Client: The target is a universal stress protein from a Caldilineaceae bacterium: MVDNATTSVAASAAKIAAEAGKKNRVMILLDGSTFRKRILPHVQQFLHPEDTHLILVRVADPPQSIYYVEGPIFVSVDDVTSEAEISTQLREELADTKALLEEAGYTVSREVRFGSAALELERFIKEAQIDLVAMTTYARTGISKLLYGSIAEHLMRRAKIPIMVLHPAE

The starting minibinder is: MSEDDRREIRILKLLLKILERMEKKGSDVPVYIYFRKGDEEYSPPGSSEEDKKELEEAMKAIEEMLKEAEEEEEEEEEE

This is the structural model for those sequences.
């Protein structure tokens, strides 16, 4: 099996563009929890499958910098899990969601990224030319900057595209 | 017409479709669509009487942006 799956932003964006064709590109932010998946029924209700390409995106923390061999010395008795191995695992965790959405008629891509979620998403939105973000976030009525979670607030200021947000109130 | 302009028209048409579907749903739409028109920010909710007014204002703003973008395209073709 070839293990050269690319993780570069430019290569991922080109693959997504080819898969989407003329469809709107809609990013769905997921994190493995059932909380973030609550947006999915609303995506299906308001976005028509034949003109929508969905991109399931998960941002993870990079593996810890335990390998600072030149600075603080750390020796692990087990191998450190690589970003490639983590990415493969996280993509497999998205497989059931991808299959369900494909059964509903959507074309679907999966994207795993590493780093600060807000910054990585902002970069991905620009490079993949995402048309809409769909996400679940906390609603904190009466609290100014916490009304939307920090990721949603960042994207509202920075991404310059519309954001569909589910506020779980009921 | 630039690729950025084509993307803008595509986004505006998508927004309008979403808001029209929210309007047809009527009540109990627990999602919001955040977007901007220049310095104006819109986040129409979908179900109360106050929400209906905000939804109508958002749709009008999107229609104006779309009309302006399409008129620019027609003027370029005539030249």
């Amino acid at each position: 099996m070839v293990d050269n799956a690319t993780t570069s932003v430019a290569a991922s964006a080109a693959k997504i563009a080819a898969e989407a064709g003329k469809k709107n590109r809609v990013m769905i932010l997921l994190d493995g929890s059932t909380f973030r998946k609550r947006i999915l029924p609303h995506v299906q209700q308001f976005l028509h499958p034949e003109d929508t390409h969905l991109i399931l995106v998960r941002v993870a923390d990079p593996p810890q910098s335990i390998y600072y061999v030149e600075g603080p010395i750390f020796v692990s008795v087990d191998d450190v899990t690589s970003e490639a191995e983590i990415s493969t695992q996280l993509r497999e965790e998205l497989a059931d969601t991808k299959a369900l959405l494909e059964e509903a008629g959507y074309t679907v891509s999966r994207e795993v990224r590493f780093g600060s979620a807000a910054l990585e998403l902002e970069r991905f939105i620009k490079e993949a030319q995402i048309d809409l973000v769909a996400m679940t976030t906390y609603a904190r009525t009466g609290i100014s900057k916490l009304l939307y979670g920090s990721i949603a607030e960042h994207l509202m200021r920075r991404a310059k595209i519309p954001i569909m947000v589910l506020h779980p109130a009921e | 017409m630039s690729e950025d302009d084509r993307r803008e028209i595509r986004i505006l048409k998508l927004l309008l479709k979403i808001l029209e579907r929210m309007e047809k749903k009527g009540s109990d739409v627990p999602v919001y669509i955040y977007f901007r028109k220049g310095d104006e920010e819109y986040s129409p909710p979908g179900s109360s009487e106050e929400d209906k007014k905000e939804l109508e204002e958002a749709m009008k703003a999107i229609e104006e942006m779309l009309k302006e973008a399409e008129e620019e395209e027609e003027e370029e073709e005539e030249e």

Consultant: All structures and outcomes here come from computer predictions, not measurements.

Client: Is the V29E/E56K variant predicted to bind more tightly than the starting design?

Consultant: Yes, more tightly, so it becomes the running best. The binder's loop residue Val29 rested on target Phe46. Glu29 instead forms a salt bridge with target Arg38, hydrogen-bonds to His42 and touches Leu166. An acid plausibly suits this basic patch, though the changes are not separated. Binder position 56, in the second helix, has no lasting contact either way.

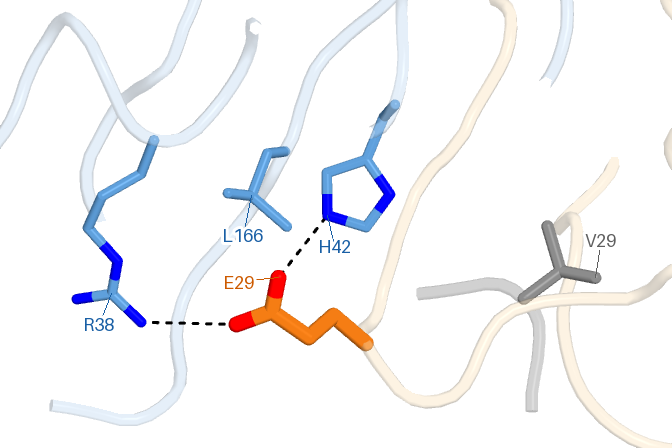
V29E, with the old side chain gray, the new one orange, and target Arg38, His42 and Leu166 blue. Here and below, any dashes link polar atoms that lie close in one sampled model; the text follows the consensus of the predictions, so the two can differ.

Client: M22R/E29G: keep or toss?

Consultant: Toss; predicted binding worsens sharply. Arg22, in the binder's first helix, still lies against target Phe46, but brings charge to a greasy contact. Gly29 loses all of the glutamate's contacts. Either could be responsible.

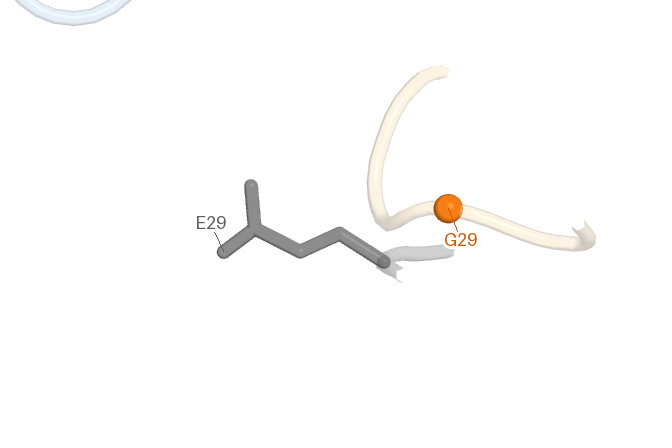
E29G, with no target residue near enough to draw.

Client: Does R21L/E41Y weaken predicted binding?

Consultant: No, it is about unchanged, and the running best stays. First-helix Leu21 touches target Phe46 and His48 as arginine did. In the binder's second strand, Tyr41 only grazes target Met156, which glutamate rested against.

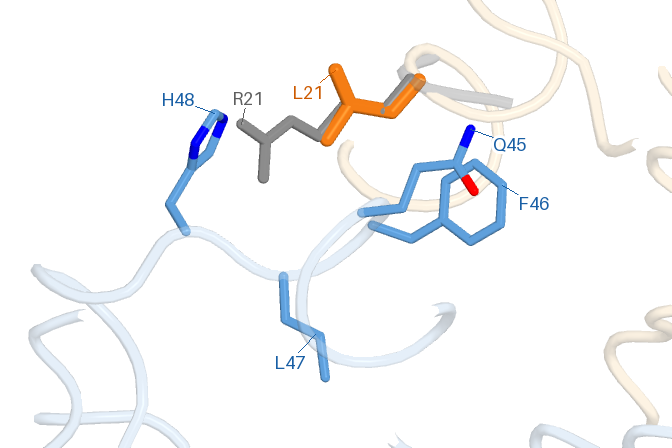
R21L beside target Phe46 and His48.

Client: Is R21E/E41I expected to bind more tightly than the running best?

Consultant: No, about as tightly, so it is not adopted. Binder Glu21 keeps both contacts and adds a hydrogen bond to target His48, while Ile41 loses Met156. Position 21 appears indifferent to charge.

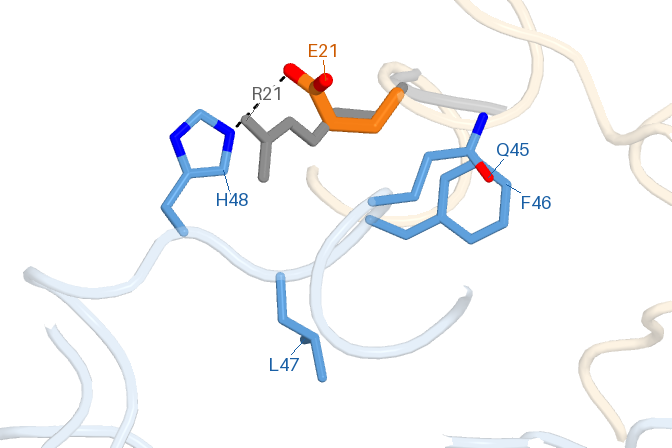
R21E beside target Phe46 and His48.

Client: Keep or toss R10K/Y32D?

Consultant: Toss; modelled binding worsens. First-helix Lys10 retains the salt bridge to target Asp131. In the binder's first strand, Asp32 still pairs with the backbone of target Val165, but replaces tyrosine's packing on His167 with hydrogen bonds to His167 and Tyr148. Losing the ring may matter, as may shortening the arginine.

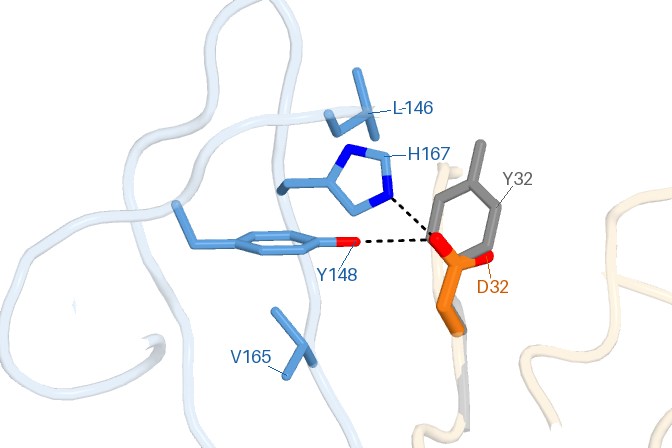
Y32D near target Tyr148, Val165 and His167.

Client: Does R7F/R36H make a weaker binder?

Consultant: Yes, weaker in the prediction. First-helix Arg7 touched target Gln129 and hydrogen-bonded to the Ile130 backbone. Phenylalanine cannot make that bond and leans on Ile161 instead. First-strand His36 trades packing on target Met156 for a bond to its backbone. Either change could carry the cost.

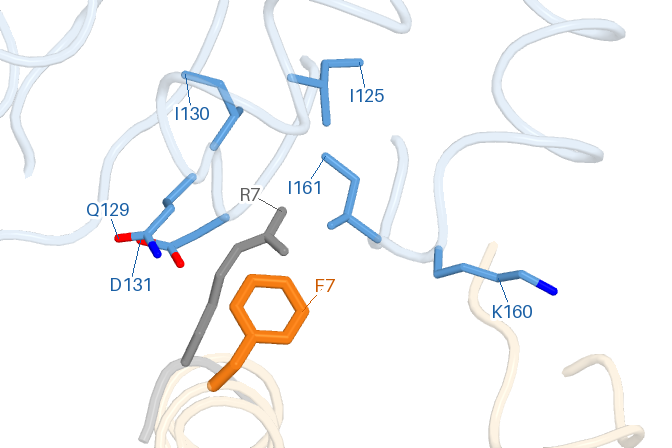
R7F near target Gln129, Ile130 and Ile161.

Client: Would L15Y/I33G bind more tightly?

Consultant: No, far less tightly, as modelled. First-helix Tyr15 still meets target Pro162, as leucine did, but first-strand Gly33 gives up isoleucine's packing on target Met164. Glycine probably leaves a hollow and loosens the strand, though the bulkier tyrosine may contribute.

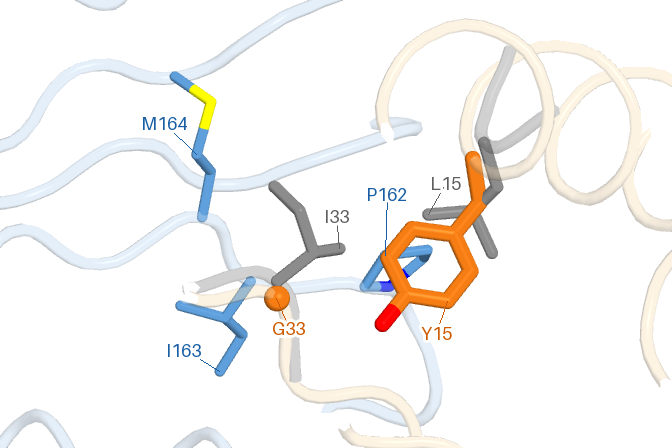
L15Y and I33G beside target Pro162, Ile163 and Met164.

Client: I18F/R21L: keep or toss?

Consultant: Toss; predicted binding falls steeply. First-helix Ile18 sat against target Leu47 and Met164, whereas Phe18 meets Phe46 and Met164. Binder Leu21 keeps arginine's contacts and was tolerated earlier, so the ring may fit this hydrophobic patch poorly, although it is not tried alone.

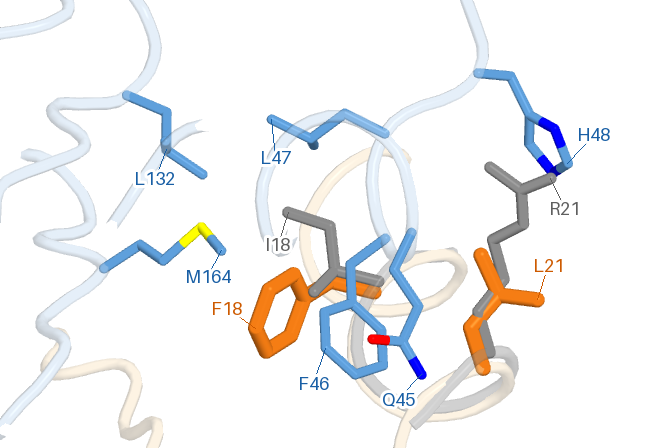
I18F and R21L near target Phe46, Leu47, His48 and Met164.

Client: Is I18L/E29N predicted to be a weaker binder?

Consultant: Yes, weaker. Binder Leu18 leaves target Met164 and touches Phe46, Leu47 and Leu132. Neutral Asn29 abandons target Arg38, His42 and Leu166 for Phe46. The altered shape, the lost charge or both could explain it.

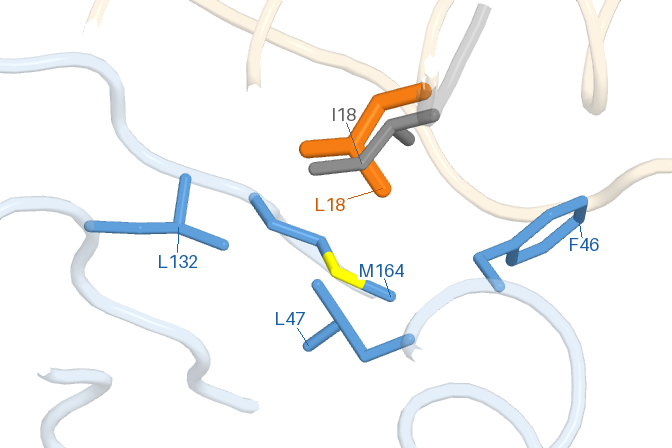
I18L among target Phe46, Leu47, Leu132 and Met164.

Client: Does E3D/E29D tighten predicted binding?

Consultant: No, it stays about level, and the running best stands. Binder position 3, in the first helix, only brushes target Gln129 either way. The shorter Asp29 loses target Arg38 and Leu166 but holds its hydrogen bond to His42, suggesting that the salt bridge is dispensable.

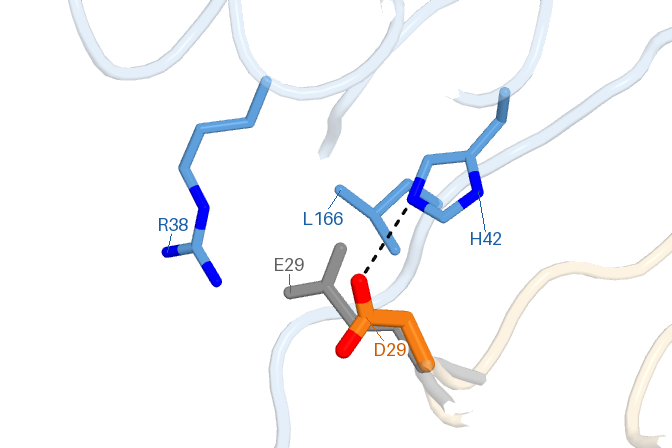
E29D near target Arg38, His42 and Leu166.

Client: Keep or toss I11Y/S27K?

Consultant: Toss; computed binding is much worse. First-helix Ile11 touched target Asp131 and Pro162, while Tyr11 keeps only Pro162. Loop residue Lys27 meets target Phe46 as serine did. Tyrosine may be too large here, but lysine could share the blame.

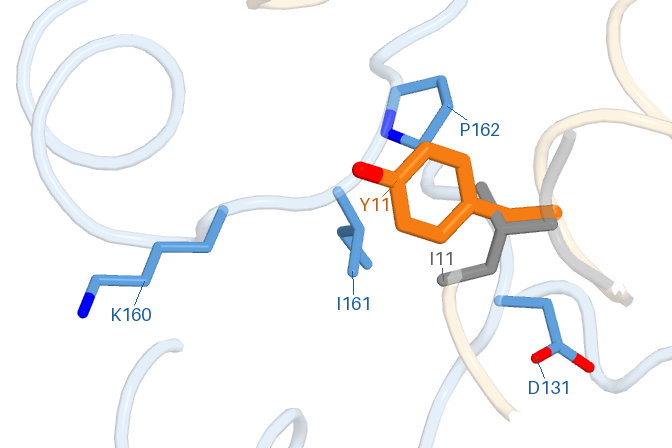
I11Y near target Asp131 and Pro162.

Client: Does I11L/P30T weaken the binder?

Consultant: Yes, it is predicted to be weaker. Binder Leu11 keeps isoleucine's contacts, though neighboring Arg10 loses its salt bridge to target Asp131. Loop residue Thr30 retains the backbone bond to target His167 but touches Ala169 instead of Pro168. Proline's rigidity may be missed.

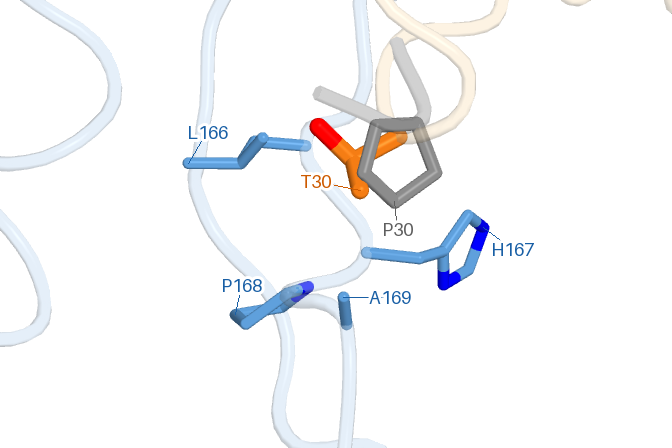
P30T beside target His167, Pro168 and Ala169.

Client: Is L14E/L15E expected to bind more tightly?

Consultant: No, far less tightly, and the binder cannot be placed reliably. These first-helix leucines covered target Asn24, Leu132 and Pro162. Burying two acids on this largely nonpolar surface is probably costly.

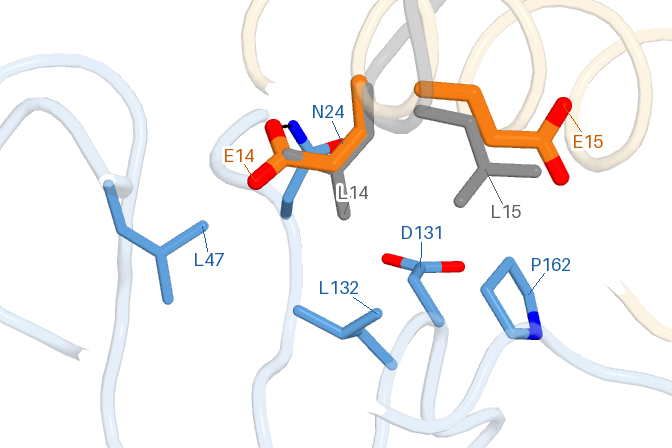
L14E and L15E with target Asn24, Leu132 and Pro162.

Client: I11V/M22F: keep or toss?

Consultant: Keep; predicted binding improves, making this the running best. The smaller binder Val11 still touches target Asp131 and Pro162, and Phe22 takes over methionine's contact with target Phe46. Binder Ser27 also gains a hydrogen bond to target His42. Ring-to-ring packing or a better fit at position 11 could help, but neither is isolated.

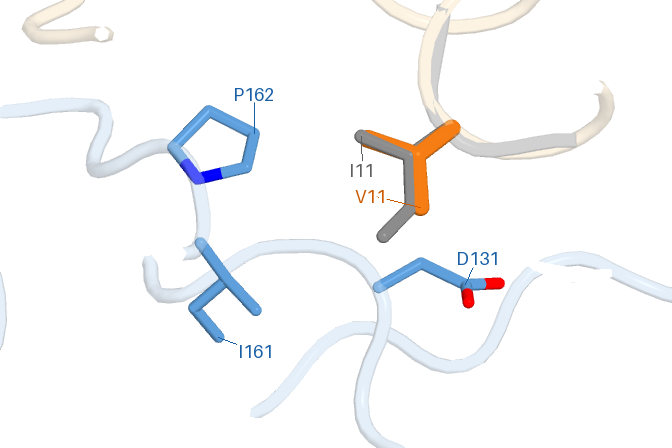
I11V beside target Asp131, Ile161 and Pro162.

Client: Does R7K/F35Y make a weaker binder?

Consultant: Yes, much weaker in the model. Binder Lys7 keeps the bond to the target's Ile130 backbone but loses Gln129 and the Asp131 salt bridge. First-strand Tyr35 stays on target Pro162 and adds Ile161. Arginine's longer reach may matter, or the added hydroxyl may fit poorly.

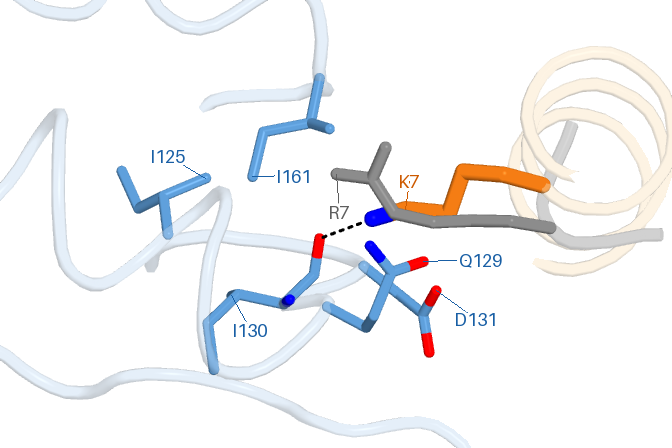
R7K near target Gln129, Ile130 and Asp131.

Client: Is P30I/E79Q predicted to bind more tightly?

Consultant: No, far less tightly. Binder Ile30 keeps the backbone bond to target His167, and terminal residue 79 has no lasting contact in either form. Those contacts do not explain the drop, but binder Ser27 loses target His42 and Phe46, hinting at a disturbed loop.

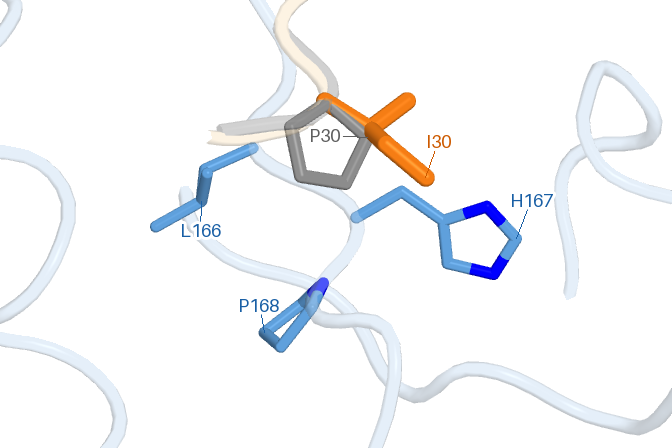
P30I beside target Leu166, His167 and Pro168.

Client: Keep or toss K25Y/P30I?

Consultant: Toss; expected binding worsens. Loop residue Tyr25 loses the backbone bond that lysine made to target Gln45 and merely skims Gln45 and Phe46. Binder Ile30 bonds to and rests on target His167. Each variant lacking Pro30 fares worse, consistent with proline shaping the loop, though each carries a second change.

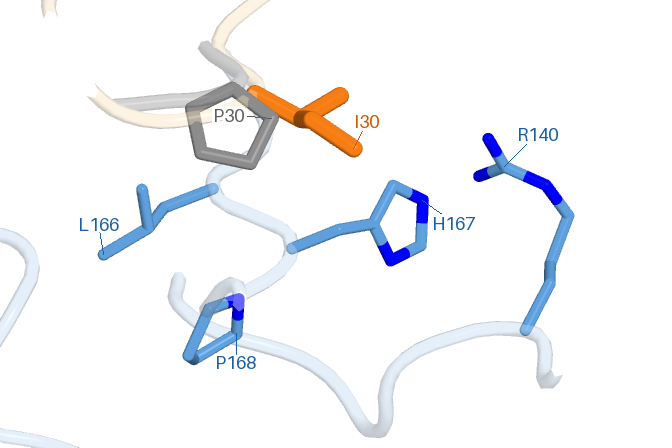
P30I near target Arg140, Leu166, His167 and Pro168.

Client: Does R10K/Y32S weaken predicted binding?

Consultant: Yes, greatly. Binder Lys10 again keeps the bridge to target Asp131. Ser32 preserves backbone pairing with target Val165 but trades packing on His167 for a hydrogen bond. Both replacements of Tyr32 come with R10K, so their effects cannot be separated.

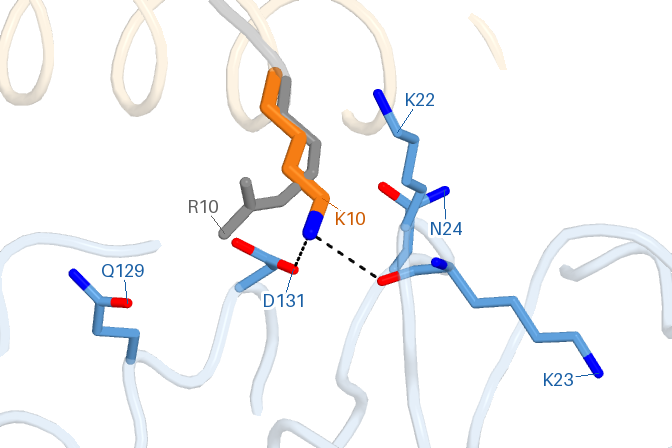
R10K near target Lys23, Asn24 and Asp131.

Client: Which design is best overall?

Consultant: The one carrying I11V/M22F/V29E/E56K, predicted to bind far better than the start: MSEDDRREIRVLKLLLKILERFEKKGSDEPVYIYFRKGDEEYSPPGSSEEDKKELKEAMKAIEEMLKEAEEEEEEEEEE

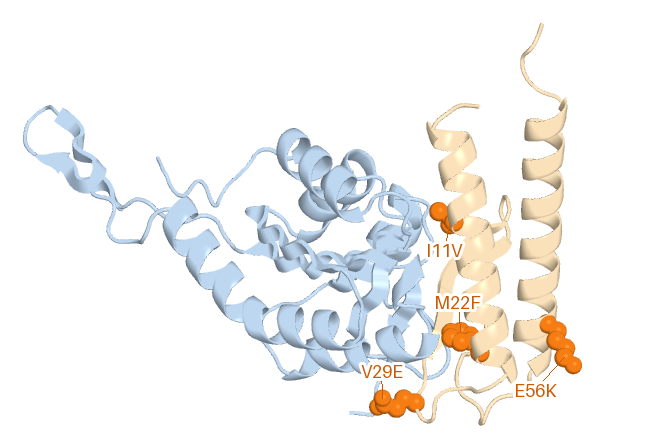
The final complex, with the target pale blue, the binder pale orange and the changed side chains as orange spheres.

Client: What does this target want from a binder?

Consultant: The predictions favor a helix and a strand that together cover the hydrophobic surface around target Phe46, Leu47, Leu132, Pro162 and Met164. On the binder's helix, that means a small branched residue at 11, leucines at 14 and 15, isoleucine at 18 and phenylalanine at 22, with Arg7 and Arg10 reaching target Asp131. The binder's strand pairs with the backbone of target Ile163 and Val165 through Tyr34 and Tyr32, while Ile33 and Phe35 supply nonpolar packing. In the loop between, the predictions favor Pro30 and an acid at 29 that hydrogen-bonds to target His42. Binder positions 3, 21 and 41 appear tolerant.

They disfavor acids at binder positions 14 and 15, large rings at 11 or 18, glycine at 29 or 33, and replacing Arg7, Pro30 or Tyr32. Because the changes come in pairs, each single-residue preference remains an inference.